The target is a bacterial F420-dependent oxidoreductase of the PPOX class, in the TIGR03618 family.

Target sequence: MPRMQPAVFEEFLQQPHIGVLASLRHDGRPYTVPVWWLWKDGVIWVTGTHTRVWCQQIKRDPRVSLCIEATEPVPGHVEFDGIAEVLTLPDFDIWPISRELAEKYVGRNDPRRSSEVEAFFANMQTEPRLLFRITPTVTRAIDMRVYRGKRADREYQDRQKPGASADRPSPR

The starting design is a minibinder of 65 residues: NGYSPEQDDENDKELDAKARAYVDALASKKSSKFDADDAFAKMMEAASKVSPLDADYILTFLLNN

The two are predicted to dock like this:
């Protein structure tokens, strides 16, 4: 059970990985779309537009799933099942989170890219934008490095005097 | 090949310059929608020289978000 440690989970979710968002068609069949996403304040934020097919689906049925897989810097994956709340102007100011999305994927923690971030954020404001605030109901987070390190973990435990570890080989 | 570290630096400068030009076109009272769309396209072309991964991330957003 190679679960991410809390600090690794937070670091993984700060990376500009592409996520695959699953939504439901009107007949209940799955629909998937690769998107940008932001992990902030214990929820997932995704921007879309009023005209996108997947946005219209979520307005009708708020049940979603987000799968984020990466090979670097930490090989692993995070899956969220959640309920999406649609947030629109003028009732919700959608622009602060939209800017953070541009900072995450365009800026990538490089302050020299601030002009590109502002240009992309300006482009975002030319579209009929909305936000989804996705509250997780189930979270799965797997750090593949922990899985591949099982032999090292056994060797560490064997050096600990109190326990006899099971002498099973690594999975293969 | 003719590549150099100086060419990578020049590609970054070009992208920054094109991004600035796009923002200026959006803010200008004299710019048309065509002028802004043209400046954005030039910014996207400059981005593709910096990194194919950057272009893929940007295209993902433009196509899907």
């Amino acid at each position: 059970m190679p679960r991410m440690q809390p600090a690794v989970f937070e670091e993984f979710l700060q990376q500009p990985h592409i996520g695959v968002l699953a939504s439901l068609r009107h007949d209940g069949r799955p629909y998937t779309v690769p998107v940008w996403w932001l992990w902030k304040d214990g929820v997932i934020w995704v921007t879309g537009t009023h005209t996108r097919v997947w946005c219209q689906q979520i307005k009708r049925d708020p049940r979603v799933s987000l799968c984020i897989e990466a090979t670097e810097p930490v090989p692993g994956h995070v899956e969220f099942d959640g309920i999406a709340e649609v947030l629109t102007l003028p009732d919700f100011d959608i622009w602060p989170i939209s800017r953070e999305l541009a900072e995450k994927y365009v800026g990538r923690n490089d302050p020299r890219r601030s002009s590109e971030v502002e240009a992309f954020f300006a482009n975002m404001q030319t579209e009929p934008r909305l936000l989804f605030r996705i509250t997780p109901t189930v979270t799965r987070a797997i750090d593949m490095r922990v899985y591949r390190g099982k032999r090292a973990d056994r060797e560490y435990q064997d050096r600990q005097k109190p326990g006899a570890s099971a002498d099973r080989p690594s999975p293969r | 090949n003719g590549y150099s570290p100086e060419q990578d630096d020049e590609n970054d400068k070009e992208l920054d310059a094109k991004a600035r030009a796009y923002v200026d076109a959006l803010a200008s009272k004299k710019s048309s929608k065509f002028d802004a769309d043209d400046a954005f396209a030039k910014m996207m072309e400059a981005a593709s020289k910096v990194s194919p991964l950057d272009a893929d991330y940007i295209l993902t957003f433009l196509l899907n978000n």

The site on the target combines strand residues, including Pro34, Val35, Thr47 and Arg129, with loops carrying Ile18, Trp36, Arg52, Arg108 and Arg113. A helical stretch adds Ser115, Glu116, Phe120 and Asn123. All structures here are predictions, and the binding outcomes are computed from them, not measured.

## Mutant 1: D16L

Asp16, in the binder's first helix, hydrogen-bonds to target Ser115 and makes a backbone hydrogen bond with Glu116, whose negative charge lies close to its own. With leucine here, predicted affinity increases, and the mutant becomes the working design.

Leu16 rests against target Phe120 and Asn123, and the helix appears to shift. Binder Asp9 now reaches target Ser115 and Glu116, and binder Asp12 pairs with target Arg113. Binder Leu15 and Ala19 leave target Glu116, while binder Tyr22 leaves target Ala119. Trading a repulsion for nonpolar contact probably helps, though the rearrangement may also contribute.

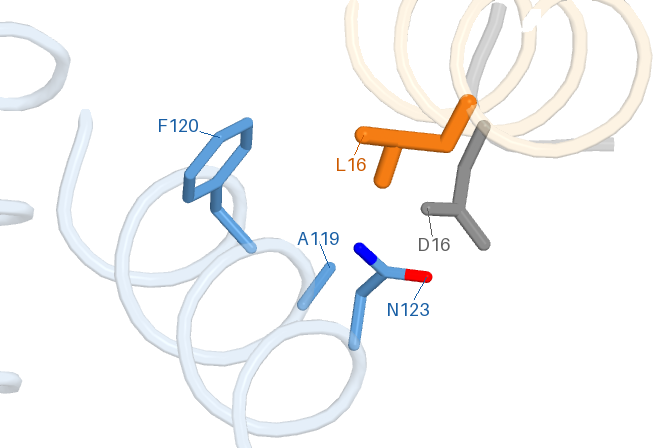
D16L, with the old binder laid onto the new pose, showing the old side chain in gray, the new one in orange, and target Ala119, Phe120 and Asn123 in blue. Here and below, any dashes link polar atoms that lie close in one sampled model; only those that persist from model to model count as bonds in the text.

## Mutant 2: L63D

In the binder's third helix, Leu63 makes a backbone hydrogen bond with target Arg52. Aspartate is computed to be strongly unfavorable, so leucine stays.

The mutant cannot be placed reliably on the target, leaving no new contacts to interpret. Aspartate forms helices poorly and is costly to shield from water, so it may unsettle this end of the binder despite the nearby arginine.

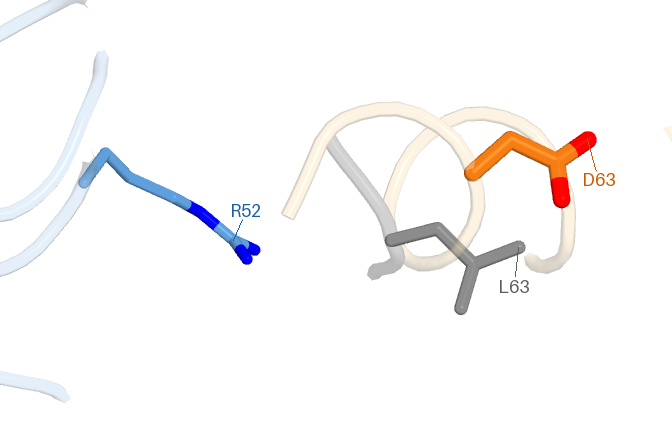
L63D laid onto the earlier design's pose, beside target Arg52.

## Mutant 3: F61E

Binder Phe61, also in the third helix, nestles among target Trp36, Thr47, Phe120, Met124 and Arg129. Predicted affinity decreases sharply when it becomes glutamate, and the mutation is dropped.

Again, no dependable model of the complex emerges. The likely problem is that a largely nonpolar pocket loses its aromatic occupant and must bury a charge, a cost that target Arg129 apparently cannot offset.

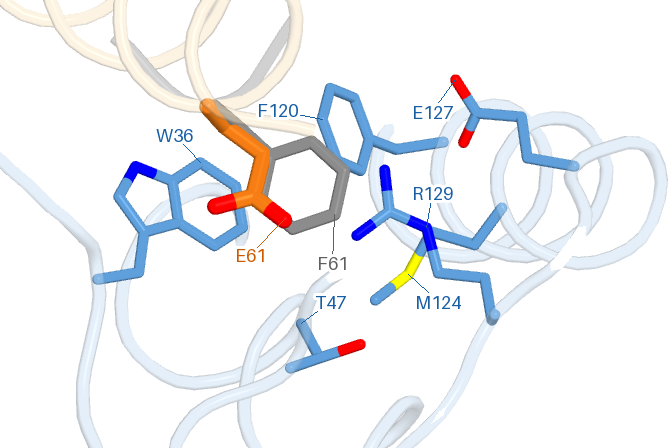
F61E laid onto the earlier design's pose, among target Trp36, Thr47, Phe120, Met124 and Arg129.

## Mutant 4: D12L

Asp12, in the binder's first helix, forms a salt bridge with target Arg113 but also presses against the like-charged Glu116. Predicted affinity is higher with leucine, which joins the working design.

Leu12 gives up the salt bridge and still touches target Glu116. Relieving the repulsion seems to be worth more than the lost ion pair.

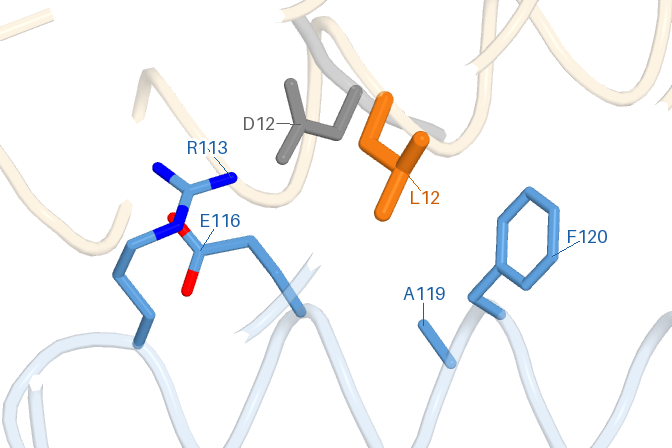
D12L with target Arg113, Glu116, Ala119 and Phe120.

## Mutant 5: L63W

This mutation puts tryptophan in place of binder Leu63, which has a backbone hydrogen bond with target Arg52. Predicted affinity is lower, and leucine is retained.

Trp63 preserves that bond, but binder Thr60 loses contact with target Val35. The bulky ring may disturb how the third helix sits against the target's strand.

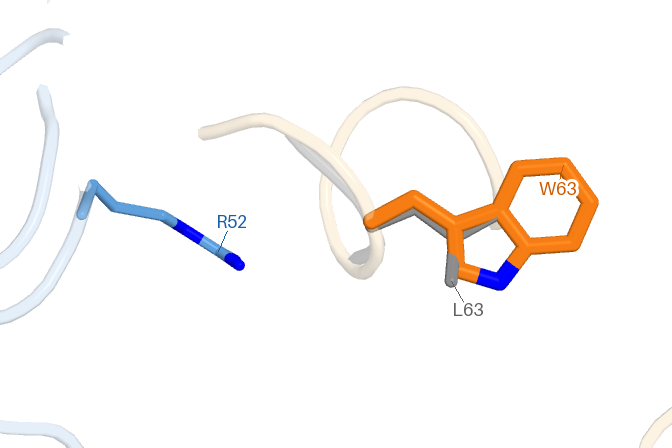
L63W beside target Arg52.

## Mutant 6: L62M

The neighboring binder residue, Leu62, also has a backbone hydrogen bond with target Arg52. Methionine is computed to be favorable and is carried forward.

Met62 makes the same bond, so the contacts do not explain the gain. Its flexible, unbranched side chain might simply fit more easily.

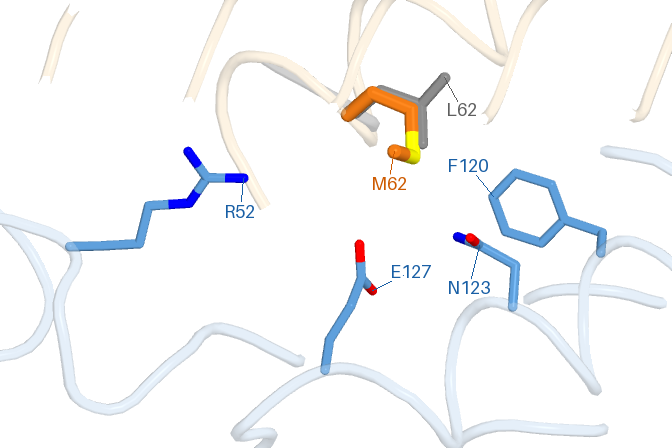
L62M with target Arg52, Phe120, Asn123 and Glu127.

## Mutant 7: D56K

Asp56 lies in the binder's third helix without any consistent contact with the target. Reversing its charge with lysine leaves predicted affinity essentially unchanged, and the working design keeps aspartate.

Lys56 only grazes target Ile18, so the new charge presumably has nothing to act on.

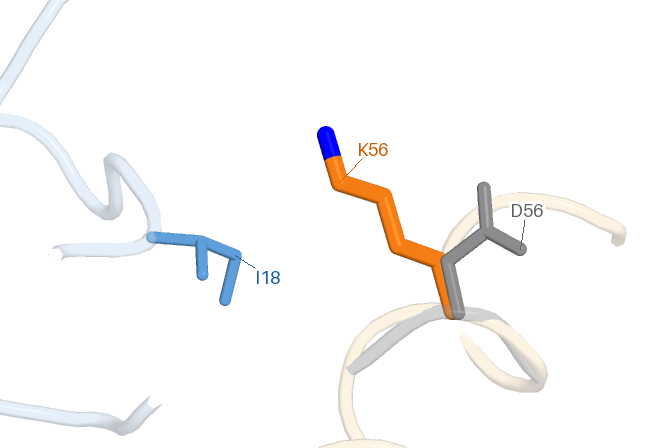
D56K near target Ile18.

## Mutant 8: R20K

In the working design, Arg20 of the first helix hydrogen-bonds to target Asn123 and Thr126 and forms a salt bridge with Glu127. Lysine is computed to be roughly neutral and is not adopted.

Lys20 retains only the bond to target Thr126. The lost polar interactions may have little net value because water can replace them.

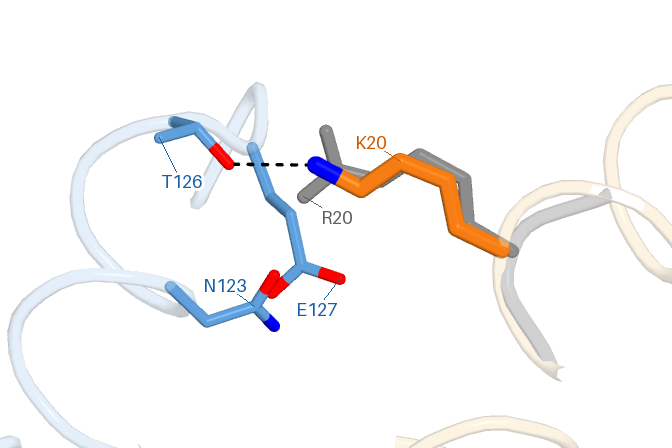
R20K with target Asn123, Thr126 and Glu127.

## Mutant 9: D9V

Binder Asp9, early in the first helix, hydrogen-bonds to target Ser115 while sitting near the negative charge of Glu116. On changing it to valine, predicted affinity increases, and the working design takes up the mutation.

Val9 lies against both target residues. As at binder positions 12 and 16, the benefit plausibly comes from replacing an acid near target Glu116 with a nonpolar group, even at the cost of a polar bond.

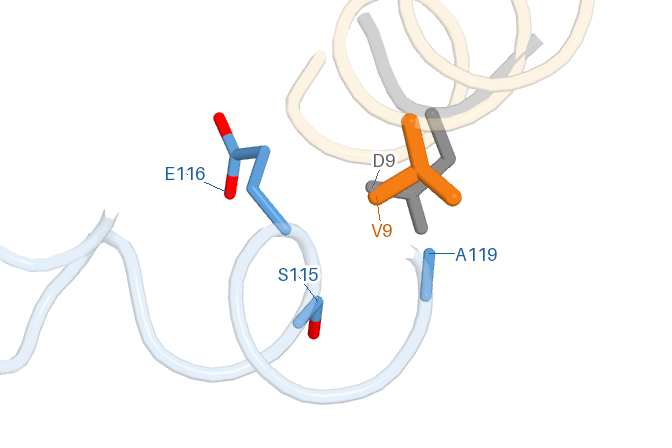
D9V with target Ser115, Glu116 and Ala119.

## Mutant 10: D56K

With Val9 now in the binder, lysine again replaces Asp56, which still has no regular partner on the target. Predicted affinity stays about level, so Asp56 remains.

The lysine once more just brushes target Ile18, which suggests a position peripheral to the interface.

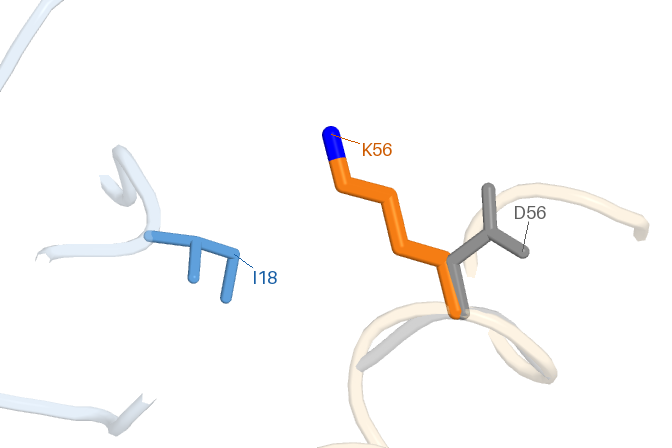
D56K and the nearby target residue Ile18.

## Mutant 11: F34K

Phe34, in the binder's second helix, makes no lasting contact with the target. Lysine makes little difference to predicted affinity and is set aside.

Lys34 does not engage the target either, which probably explains why so large a chemical change goes unnoticed.

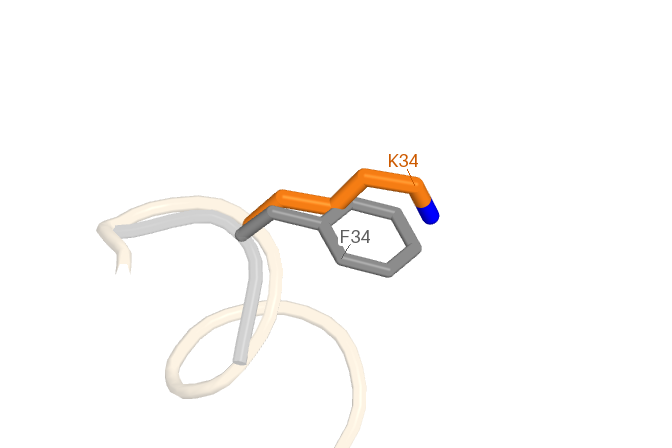
F34K, with no target residue close enough to be drawn.

## Mutant 12: R20K

Lysine is now substituted for Arg20 in the binder containing Val9, where the arginine still bonds to target Asn123, Thr126 and Glu127. The computed effect is negligible, and arginine is kept.

This time Lys20 holds no persistent contact at all, strengthening the inference that these polar bonds add little.

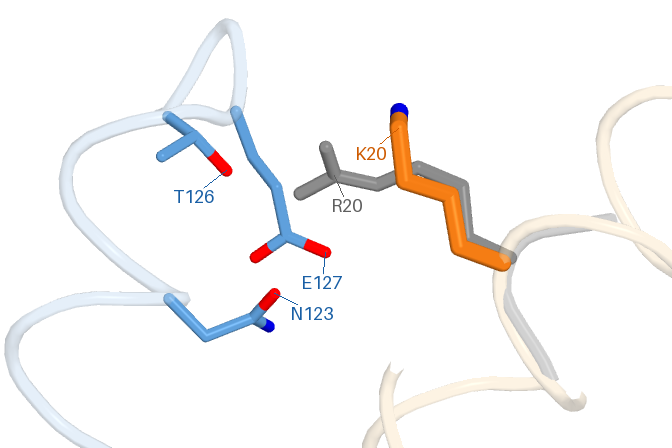
R20K alongside target Asn123, Thr126 and Glu127.

## Mutant 13: F61I

Isoleucine replaces binder Phe61 in the pocket formed by target Trp36, Thr47, Phe120, Met124 and Arg129. Predicted affinity decreases, so the working design keeps phenylalanine.

Ile61 still touches target Trp36, Phe120 and Arg129 but misses Thr47 and Met124. Binder Asn64 and Asn65 lose backbone hydrogen bonds with target Arg52, although binder Thr60 gains contact with target Trp36 and binder Asn65 bonds backbone to backbone with target Thr49. Nonpolar character alone seems insufficient, as the shorter, branched side chain probably underfills the pocket.

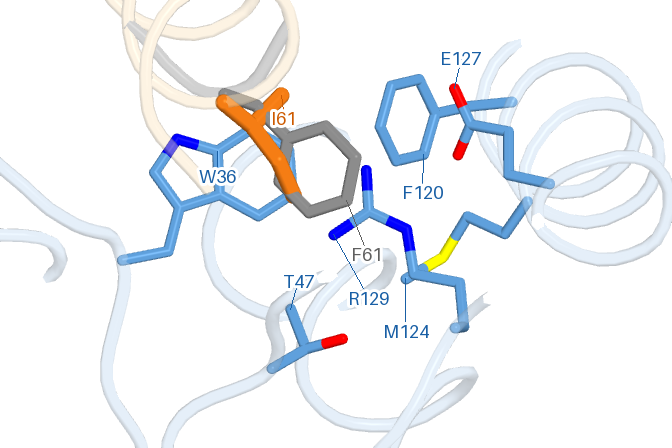
F61I among target Trp36, Thr47, Phe120, Met124 and Arg129.

## Mutant 14: M62E

Binder Met62, with its backbone hydrogen bond to target Arg52, becomes glutamate. Predicted affinity is much the same, and methionine stays.

Glu62 keeps the bond and comes near the like-charged target Glu127. Binder Thr60 leaves target Val35, and binder Asn64 loses its backbone bond with target Arg52. The contacts do not explain this tolerance, though glutamate shares methionine's long, flexible shape, which may matter more here than polarity.

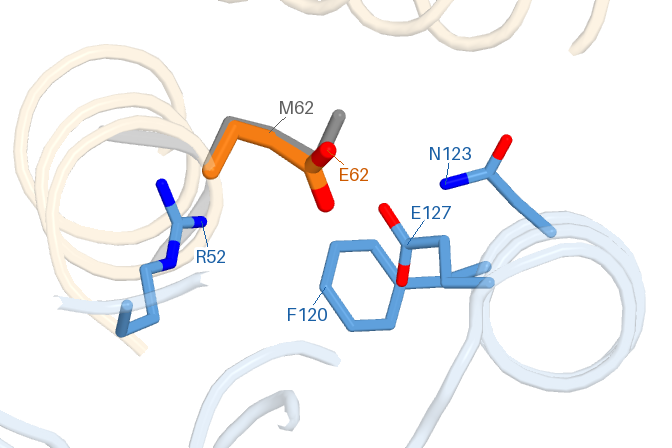
M62E with target Arg52, Phe120, Asn123 and Glu127.

## Mutant 15: L53N

Leu53, in the binder's third helix, leans on target Arg108. Asparagine is computed to be about neutral and is not carried forward.

Asn53 scarcely reaches that arginine. Binder Asn65 gains a bond between its backbone and that of target Thr49, while binder Thr60 loses contact with target Val35. These changes may cancel, or each may count for little.

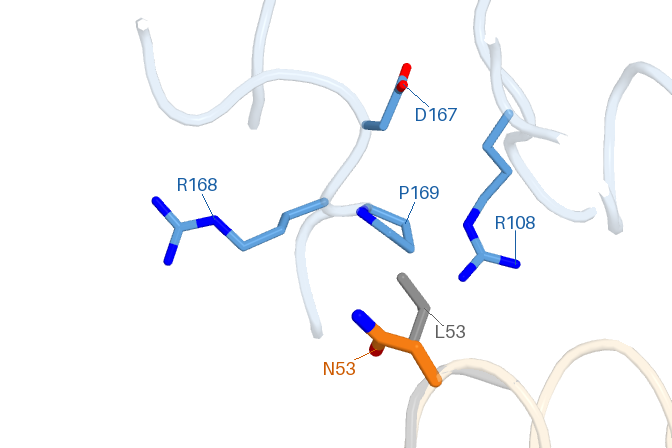
L53N with target Arg108, Asp167, Arg168 and Pro169.

## Mutant 16: Y57F

Tyr57, in the binder's third helix, sits against target Pro16, Ile18, Trp36, Tyr105 and Arg108. It hydrogen-bonds to the backbone of Pro16 and has a backbone bond with Trp36. With phenylalanine, predicted affinity is effectively unchanged, and tyrosine is retained.

Phe57 loses only the hydrogen bond to target Pro16, suggesting that the ring contributes more than the hydroxyl.

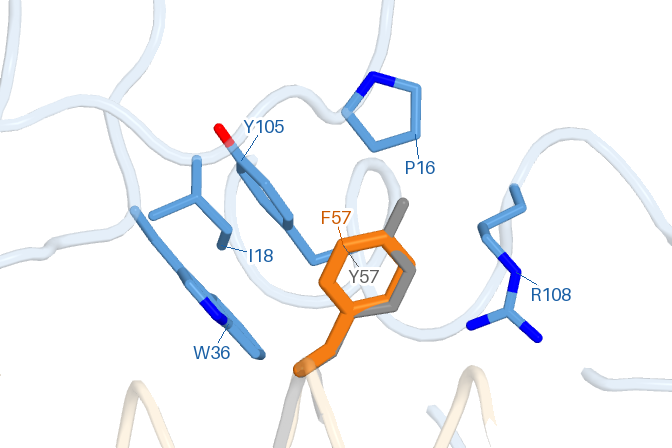
Y57F among target Pro16, Ile18, Trp36, Tyr105 and Arg108.

## The design and its interface

The best design of the series carries D9V, D12L, D16L and L62M. Its predicted affinity is much higher than that of the starting design, and its interface is modelled with confidence.

Final sequence: NGYSPEQDVENLKELLAKARAYVDALASKKSSKFDADDAFAKMMEAASKVSPLDADYILTFMLNN

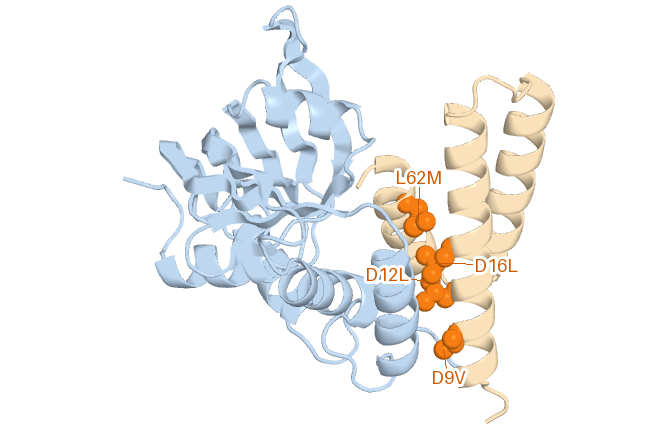
The whole final complex, with the target in pale blue, the binder in pale orange and the side chains that differ from the start as orange spheres.

The predictions favor a binder anchored by its third helix, with a large aromatic side chain at position 61 filling the pocket around target Trp36, Phe120 and Met124. A second ring at binder position 57 serves with or without a hydroxyl. Leucine is preferred at 63, and methionine outranks leucine at 62, where glutamate does about as well as methionine. In the model, binder Asp54 also pairs with target Arg108 and Arg113, and binder Thr60, Asn64 and Asn65 hold the target segment from Val33 to Trp36, though no mutant tests these binder positions.

Along the binder's first helix, the predictions favor nonpolar side chains at 9, 12 and 16, facing the target helix from Ser115 to Asn123. Binder positions 20, 34, 53 and 56 tolerate the substitutions tried. The features computed to be unfavorable are aspartates at 9, 12 and 16 near target Glu116, an acidic or smaller branched residue at 61, and an acidic or very bulky one at 63.